# Side-chain replacements in a minibinder against RNA polymerase subunit sigma-70

The target was RNA polymerase subunit sigma-70 from Bacillota, possibly a single domain of the protein.

Target sequence: MKDEFIELYTGIYKDLYRYALYILCNKEDAEDAVSEAVVDAYAEFDKLRDKAAFRSWIFKILSIKCKRKIRGYVNRDDELDETVDAKVFKEAEDIAGKVDLRNAFARLDERERQILTLSVIAGYEGEEVSKIMDMNHNTVRTIKSRALEKMRKLLSV

Starting binder sequence: MIDYKNLSDDEILFLLDLPGMEPEDAKELLKEYEEFVKKNGKPSKEEMKKFREQAKKGGEKFVDELLAKNR

In silico complex, binder last:
């Protein structure tokens, strides 16, 4: 049980850290979010009935941790002023050296950001993204296309 | 130079991968990409795949360094 958790985690931990770092744009916060998600996942591992679902399961836990940290930054609901979101991601400039890229990404809505991050970080295809986001495959495709078009427009200025 | 008015989907995904790297590594990879485009024009799909793989490796390197500090 415990050795099985470690084995499964070892296969995906880089993806978890990359996801958190990308979403939070802060090294310390990303470490905290992953650590919290791993602690929760480890405590609940015996309740996971289908071990083939480990990746989507632990990513769901991690996404909740990341969402809470973002909410703590801006103290807001999902219907956010794009200007406020841009201000929150301004602090990531030193990590990537690309303020315009981070500002554009921050102006996407939450679902768009999560779907693009999964596509970028792990190269996840629609079926796996659908499982993680608990969404219809066609809905994922539509949101991804919309997100990419928004990024294209925002970056073209 | 990158043509930000005509970004392909793969170019957007490449650019989005850069924030997951150490800032200096990201700057160097972006510089390599910009020099490639200046000399050769927009990358083919296969060339773009190579750049995205470099970005992925850079992100994995960053995670490895992060975990090494926690020893």

All structures and effects on binding described here were computed predictions, and none was measured.

## Lys56→His

The first candidate replaced Lys56, in the binder's third helix, which only grazed the target's Arg18. In the model, histidine left binding about level with the baseline, the best design so far, and was not retained. It formed hydrogen bonds to the target's Arg18 and the backbone of Ile121, but these apparently brought no net benefit.

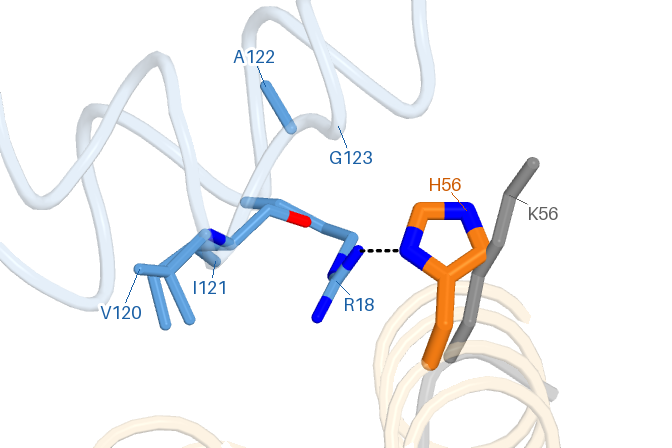
Lys56→His with target Arg18, Val120, Ile121 and Ala122, showing the old side chain in gray, the new one in orange and target residues in blue. Throughout, dashed lines are the polar contacts of just the one model drawn; the text follows the consensus of the predictions, so the two can differ.

## Asp9→Val

Asp9, in the binder's first helix, lay against the target's Leu148 and formed a salt bridge with Arg152. Replacing it with valine severely compromised predicted affinity, and the candidate was discarded. The binder could no longer be placed reliably on the target. Valine cannot pair with arginine, so the missing charge was a plausible contributor.

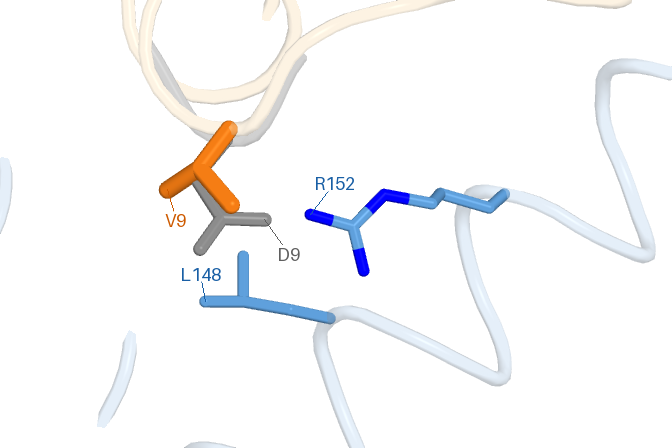
Asp9→Val with target Leu148 and Arg152.

## Leu15→Met

Leu15, also in the binder's first helix, rested against the target's Leu101. Methionine produced essentially no change in computed binding, and the baseline stood. The new residue kept the same contact, suggesting that a flexible hydrophobic chain of similar size could do the work of leucine.

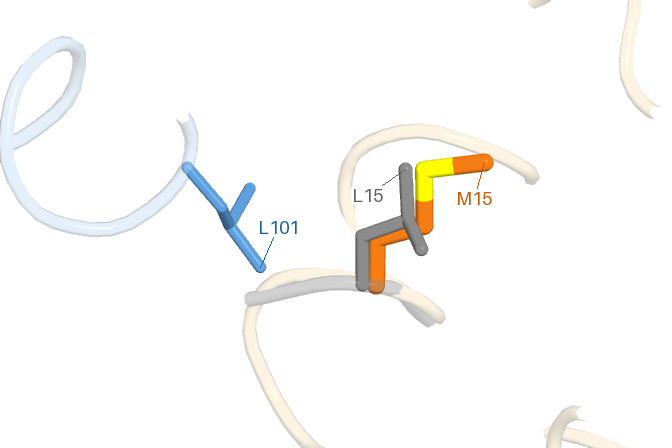
Leu15→Met with target Leu101.

## Leu13→Tyr

The binder's Leu13 made hydrophobic contact with the target's Val120 and Leu148. The tyrosine candidate had lower predicted affinity than the baseline and was set aside. Tyrosine kept both partners and reached the target's Lys144, but binder Asp17 lost its salt bridge with target Arg18 and its contact with Val120, while binder Pro19 left target Arg102. The larger ring may have disturbed the seating of the first helix.

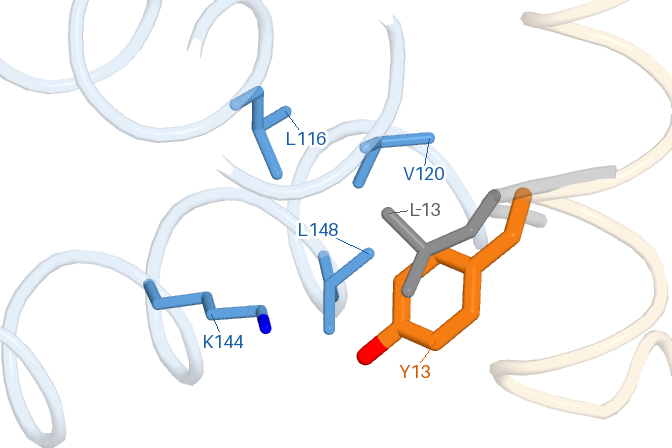
Leu13→Tyr with target Leu116, Val120, Lys144 and Leu148.

## Lys27→Ala

Lys27, in the binder's second helix, had no persistent contact with the target. Alanine appeared to leave the modelled binding neither better nor worse, and was not adopted. It touched the target's Ile95, while binder Pro19 gained target Phe89 and lost Arg102. The lysine seemed dispensable, and the small new contact offered no evident advantage.

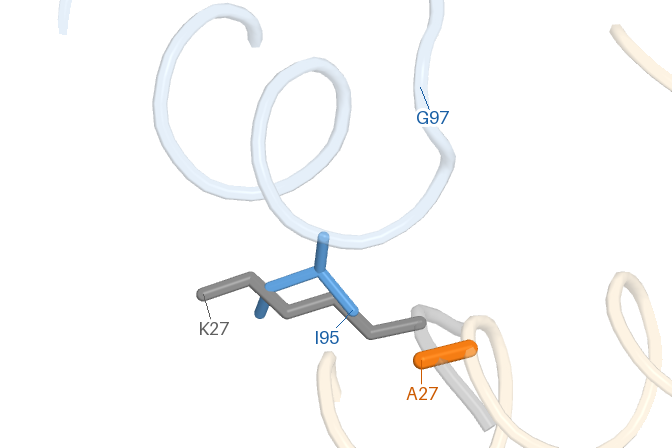
Lys27→Ala with target Ile95 and Gly97.

## Asp9→Ser

This candidate returned to the binder's Asp9, the partner of target Leu148 and Arg152. Serine sharply reduced predicted affinity and was rejected. As with valine, no dependable bound arrangement emerged. A small polar group was evidently insufficient, which pointed to a need for the charge or reach of the carboxylate.

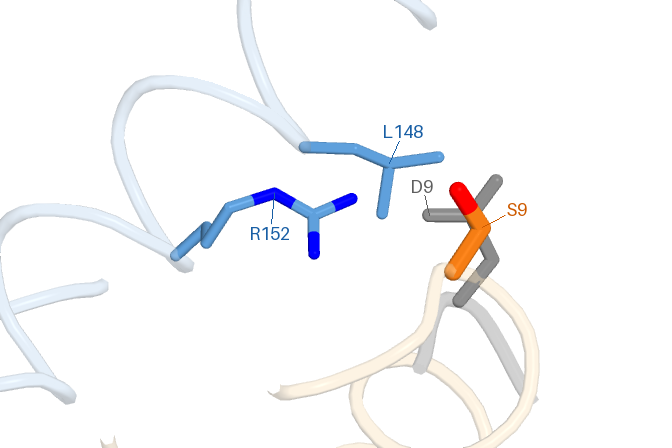
Asp9→Ser with target Leu148 and Arg152.

## Leu15→Trp

Tryptophan was next placed at the binder's Leu15, which contacted target Leu101. The computed effect was a decrease in binding, so leucine stayed. The Leu101 contact survived and binder Asp64 gained a hydrogen bond to target Tyr13, but binder Pro19 lost target Arg102. Since methionine had been tolerated, the bulk and rigidity of the indole ring were the likelier difficulty.

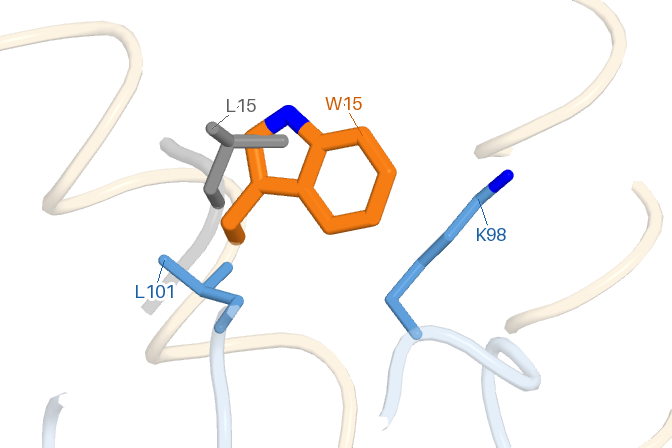
Leu15→Trp with target Lys98 and Leu101.

## Tyr4→Ile

Tyr4, in the loop at the binder's N terminus, leaned on the target's Leu155. Predicted affinity was lower with isoleucine, and the baseline was kept. Isoleucine only brushed target Val99, Leu155 and Ser156. Elsewhere, binder Leu15 left target Leu101, and the salt bridge from binder Asp17 to target Arg18 disappeared. Binder Pro19 traded target Arg102 for Phe89 and Ala92, and binder Pro23 met target Glu91. The aromatic ring may have helped to hold the first helix in position.

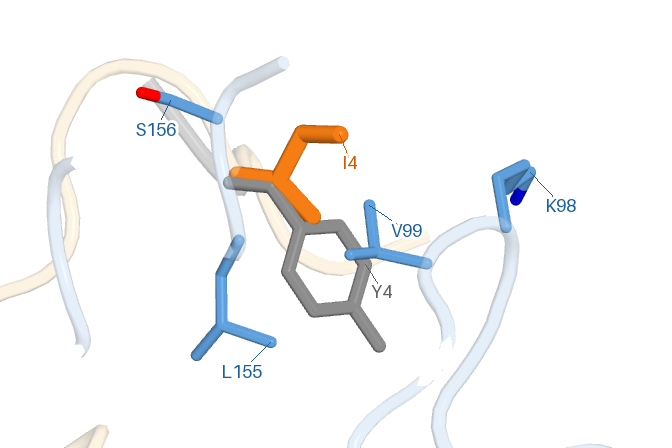
Tyr4→Ile with target Lys98, Val99, Leu155 and Ser156.

## Val63→Thr

Val63, in the binder's third helix, sat against the target's Lys14, Tyr17 and Arg18. In the model, the threonine candidate bound about as well as the baseline and did not displace it. Threonine retained only Arg18. Binder Asp17 also lost its salt bridge to that arginine, and binder Glu60 lost target Lys14. These losses did not explain the neutral result, although threonine's similar shape may have limited their cost.

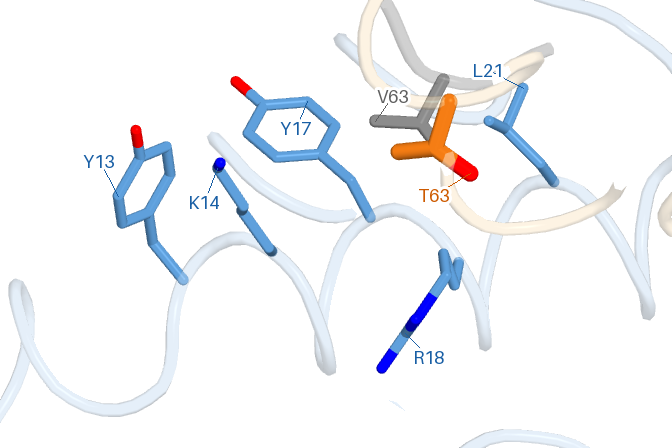
Val63→Thr with target Tyr13, Lys14, Tyr17, Arg18 and Leu21.

## Leu30→Phe

Leu30, in the binder's second helix, made only glancing contact with the target's Lys98. Phenylalanine raised predicted affinity, and this candidate became the baseline. The ring settled against the target's Ile95, probably covering hydrophobic surface that leucine had left unused.

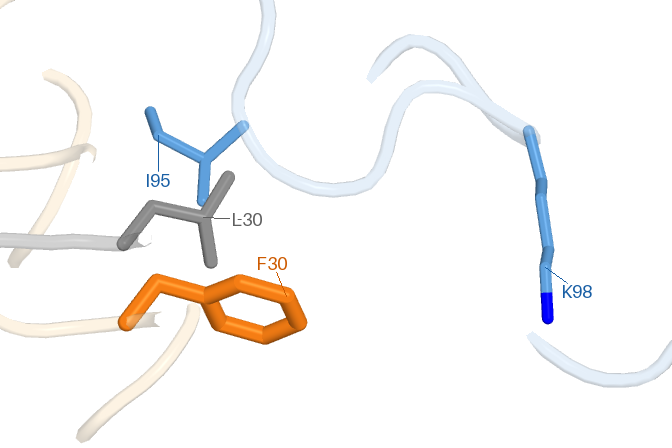
Leu30→Phe with target Ile95 and Lys98.

## Pro19→Met

In the new baseline, Pro19 of the binder's first helix contacted only the target's Tyr22. Methionine brought an increase in computed binding and was carried forward alongside Phe30. It lay against target Tyr22, Leu101, Arg102 and Phe105, and its backbone formed a hydrogen bond with Arg102. Binder Leu16 exchanged target Met151 for Leu116, while binder Glu60 moved away from target Lys14 and the like-charged Asp15. The long, flexible side chain probably filled this largely hydrophobic site better than the compact proline ring.

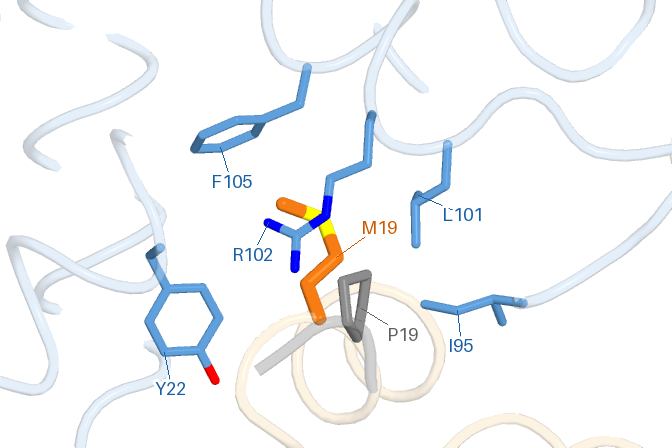
Pro19→Met with target Tyr22, Ile95, Leu101, Arg102 and Phe105.

## Ile12→Pro

Ile12, in the binder's first helix, nestled among the target's Leu148, Met151 and Arg152. The proline candidate's predicted affinity fell far below that of the baseline, and it was dropped. Proline kept only Arg152. Although binder Leu16 regained target Met151, binder Asp9 lost target Leu148 and binder Phe30 lost target Ile95. Proline lacks the amide hydrogen needed for helical hydrogen bonding, so it may have distorted the helix as well as removing hydrophobic bulk.

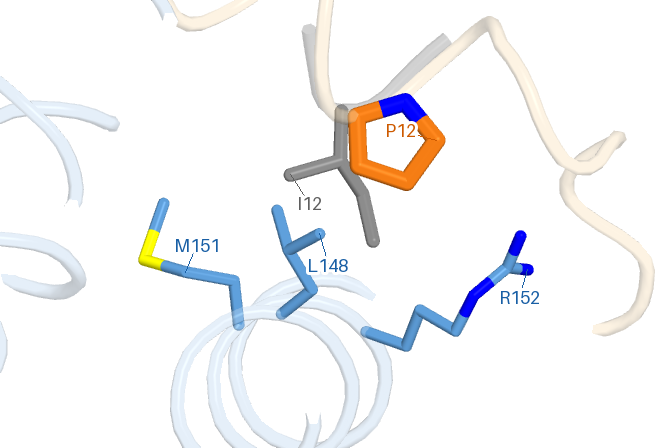
Ile12→Pro with target Leu148, Met151 and Arg152.

## Asp9→Gly

The binder's Asp9, still paired with target Arg152 and touching Leu148, was changed to glycine. This appeared to weaken binding in the model, and aspartate was retained. Glycine made no lasting contact, and binder Ile12 lost target Leu148 and Met151, though binder Tyr4 gained target Lys98. Every replacement here had removed the charge, consistent with an important salt bridge. The contacts did not explain why glycine cost less than valine or serine, which had been tested on an earlier baseline.

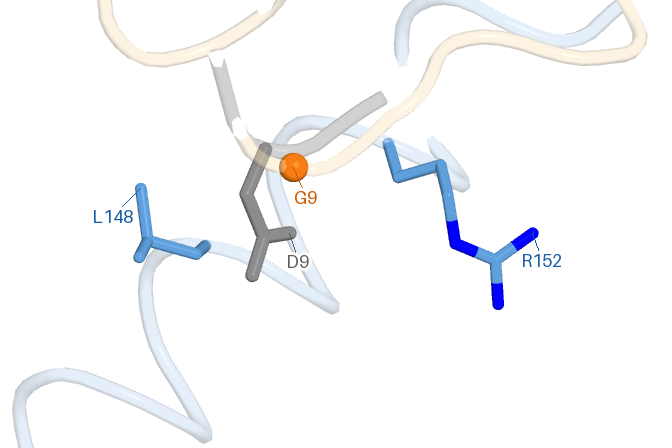
Asp9→Gly with target Leu148 and Arg152.

## Leu16→Gln

The side chain of binder Leu16 lay among the target's Phe105, Leu116 and Val120, and its backbone was hydrogen-bonded to Tyr22. Glutamine greatly impaired predicted affinity and was not kept. The resulting complex was too uncertain for contacts to be assigned. Burying a polar amide among these hydrophobic residues would probably cost it favorable interactions with water without supplying replacements.

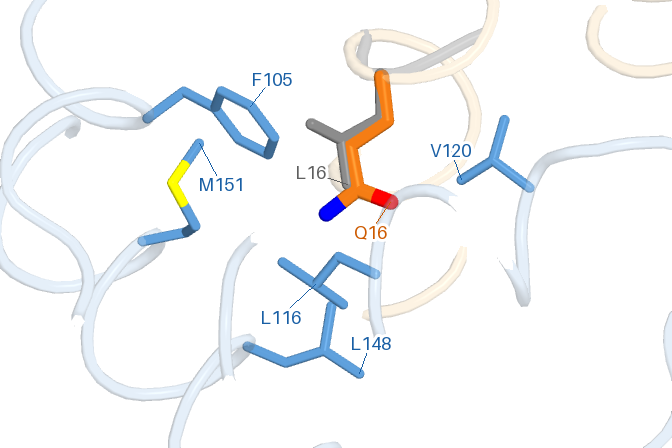
Leu16→Gln laid onto the baseline's pose, with target Phe105, Leu116, Val120, Leu148 and Met151.

## Gly20→Val

Gly20, in the binder's first helix, scarcely reached the target's Tyr22. With valine, computed binding decreased, and the baseline was unchanged. Valine contacted target Leu21 and Tyr22, and binder Lys5 gained target Ser156, but binder Phe30 lost target Ile95. Branching close to the backbone suits helices poorly and may have shifted the binder enough to outweigh the added contacts.

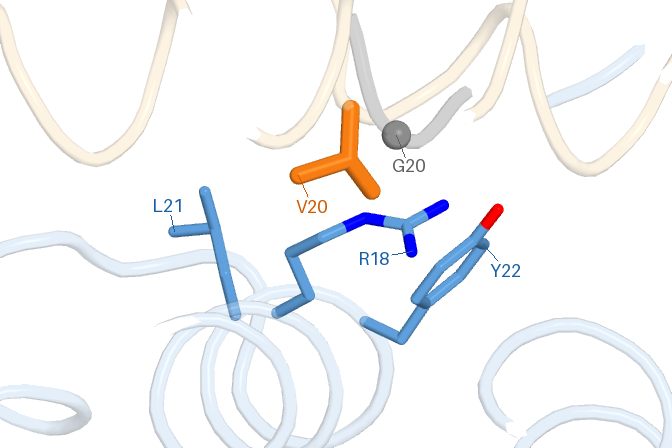
Gly20→Val with target Arg18, Leu21 and Tyr22.

## Gly20→Leu

Leucine was also tried in place of the binder's Gly20, with its faint contact to target Tyr22. Predicted affinity was higher than that of the baseline, and the replacement was adopted. Leucine reached target Arg18, Tyr22 and Val120. Binder Leu16 gave up target Val120, while binder Val63 and Leu67 lost target Lys14 and Tyr13, respectively. Leucine is longer than valine, branches farther from the backbone and favors helices, which may explain their opposite effects.

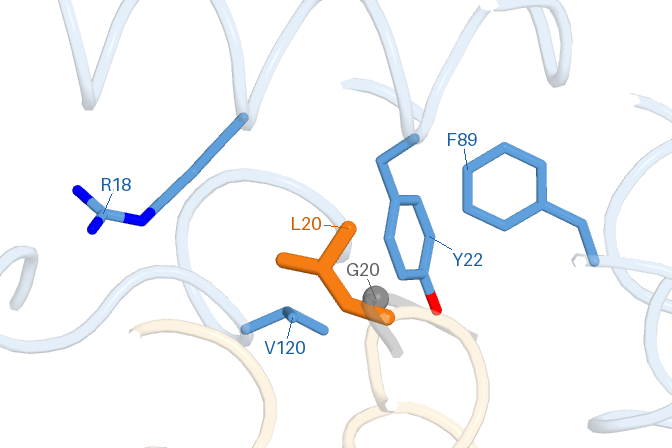
Gly20→Leu with target Arg18, Tyr22, Phe89 and Val120.

## The resulting design

The best design overall carried Pro19→Met/Gly20→Leu/Leu30→Phe. It was predicted to bind far better than the starting design, and its interface was modelled with confidence.

Final binder sequence: MIDYKNLSDDEILFLLDLMLMEPEDAKELFKEYEEFVKKNGKPSKEEMKKFREQAKKGGEKFVDELLAKNR

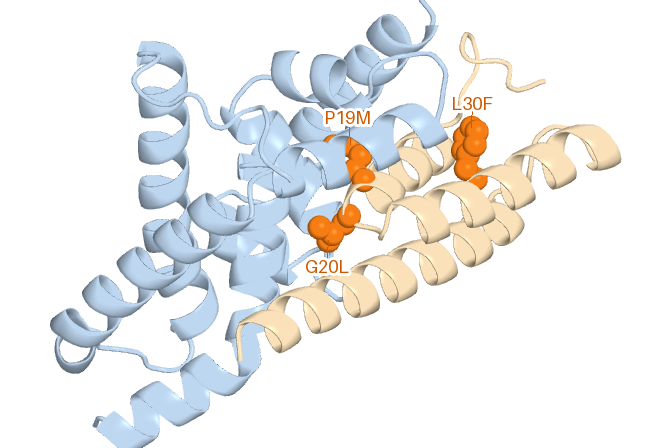
The whole final complex, with the target in pale blue, the binder in pale orange and side chains that differ from the start as orange spheres.

## What the target wants from a binder

The predictions favored an interface carried by the binder's first helix. Its most sensitive positions called for aspartate at 9, paired with target Arg152; a helix-compatible hydrophobic residue such as isoleucine at 12, against target Leu148 and Met151; and leucine at 16, near target Leu116. Tyrosine was preferred to isoleucine at binder position 4, beside target Leu155. Medium-sized aliphatic chains suited binder positions 13 and 15, with methionine an acceptable alternative at 15.

Predicted gains came from larger hydrophobic side chains at lightly engaged binder positions: methionine at 19, facing target Tyr22, Leu101 and Arg102; leucine at 20, facing target Arg18, Tyr22 and Val120; and phenylalanine at 30, facing target Ile95 and Ala96. The third helix added polar contacts, including salt bridges from binder Asp64 to target Lys14 and Arg18, although their importance was not tested. Binder positions 27, 56 and 63 each tolerated the single replacement tried.

The predictions disfavored removing the charge at binder position 9, proline at 12, large aromatic rings at 13 or 15, a polar amide at 16 and valine at 20. Additional contacts alone did not ensure better predicted binding, which seemed to require side chains that suited both the target surface and the helix carrying them.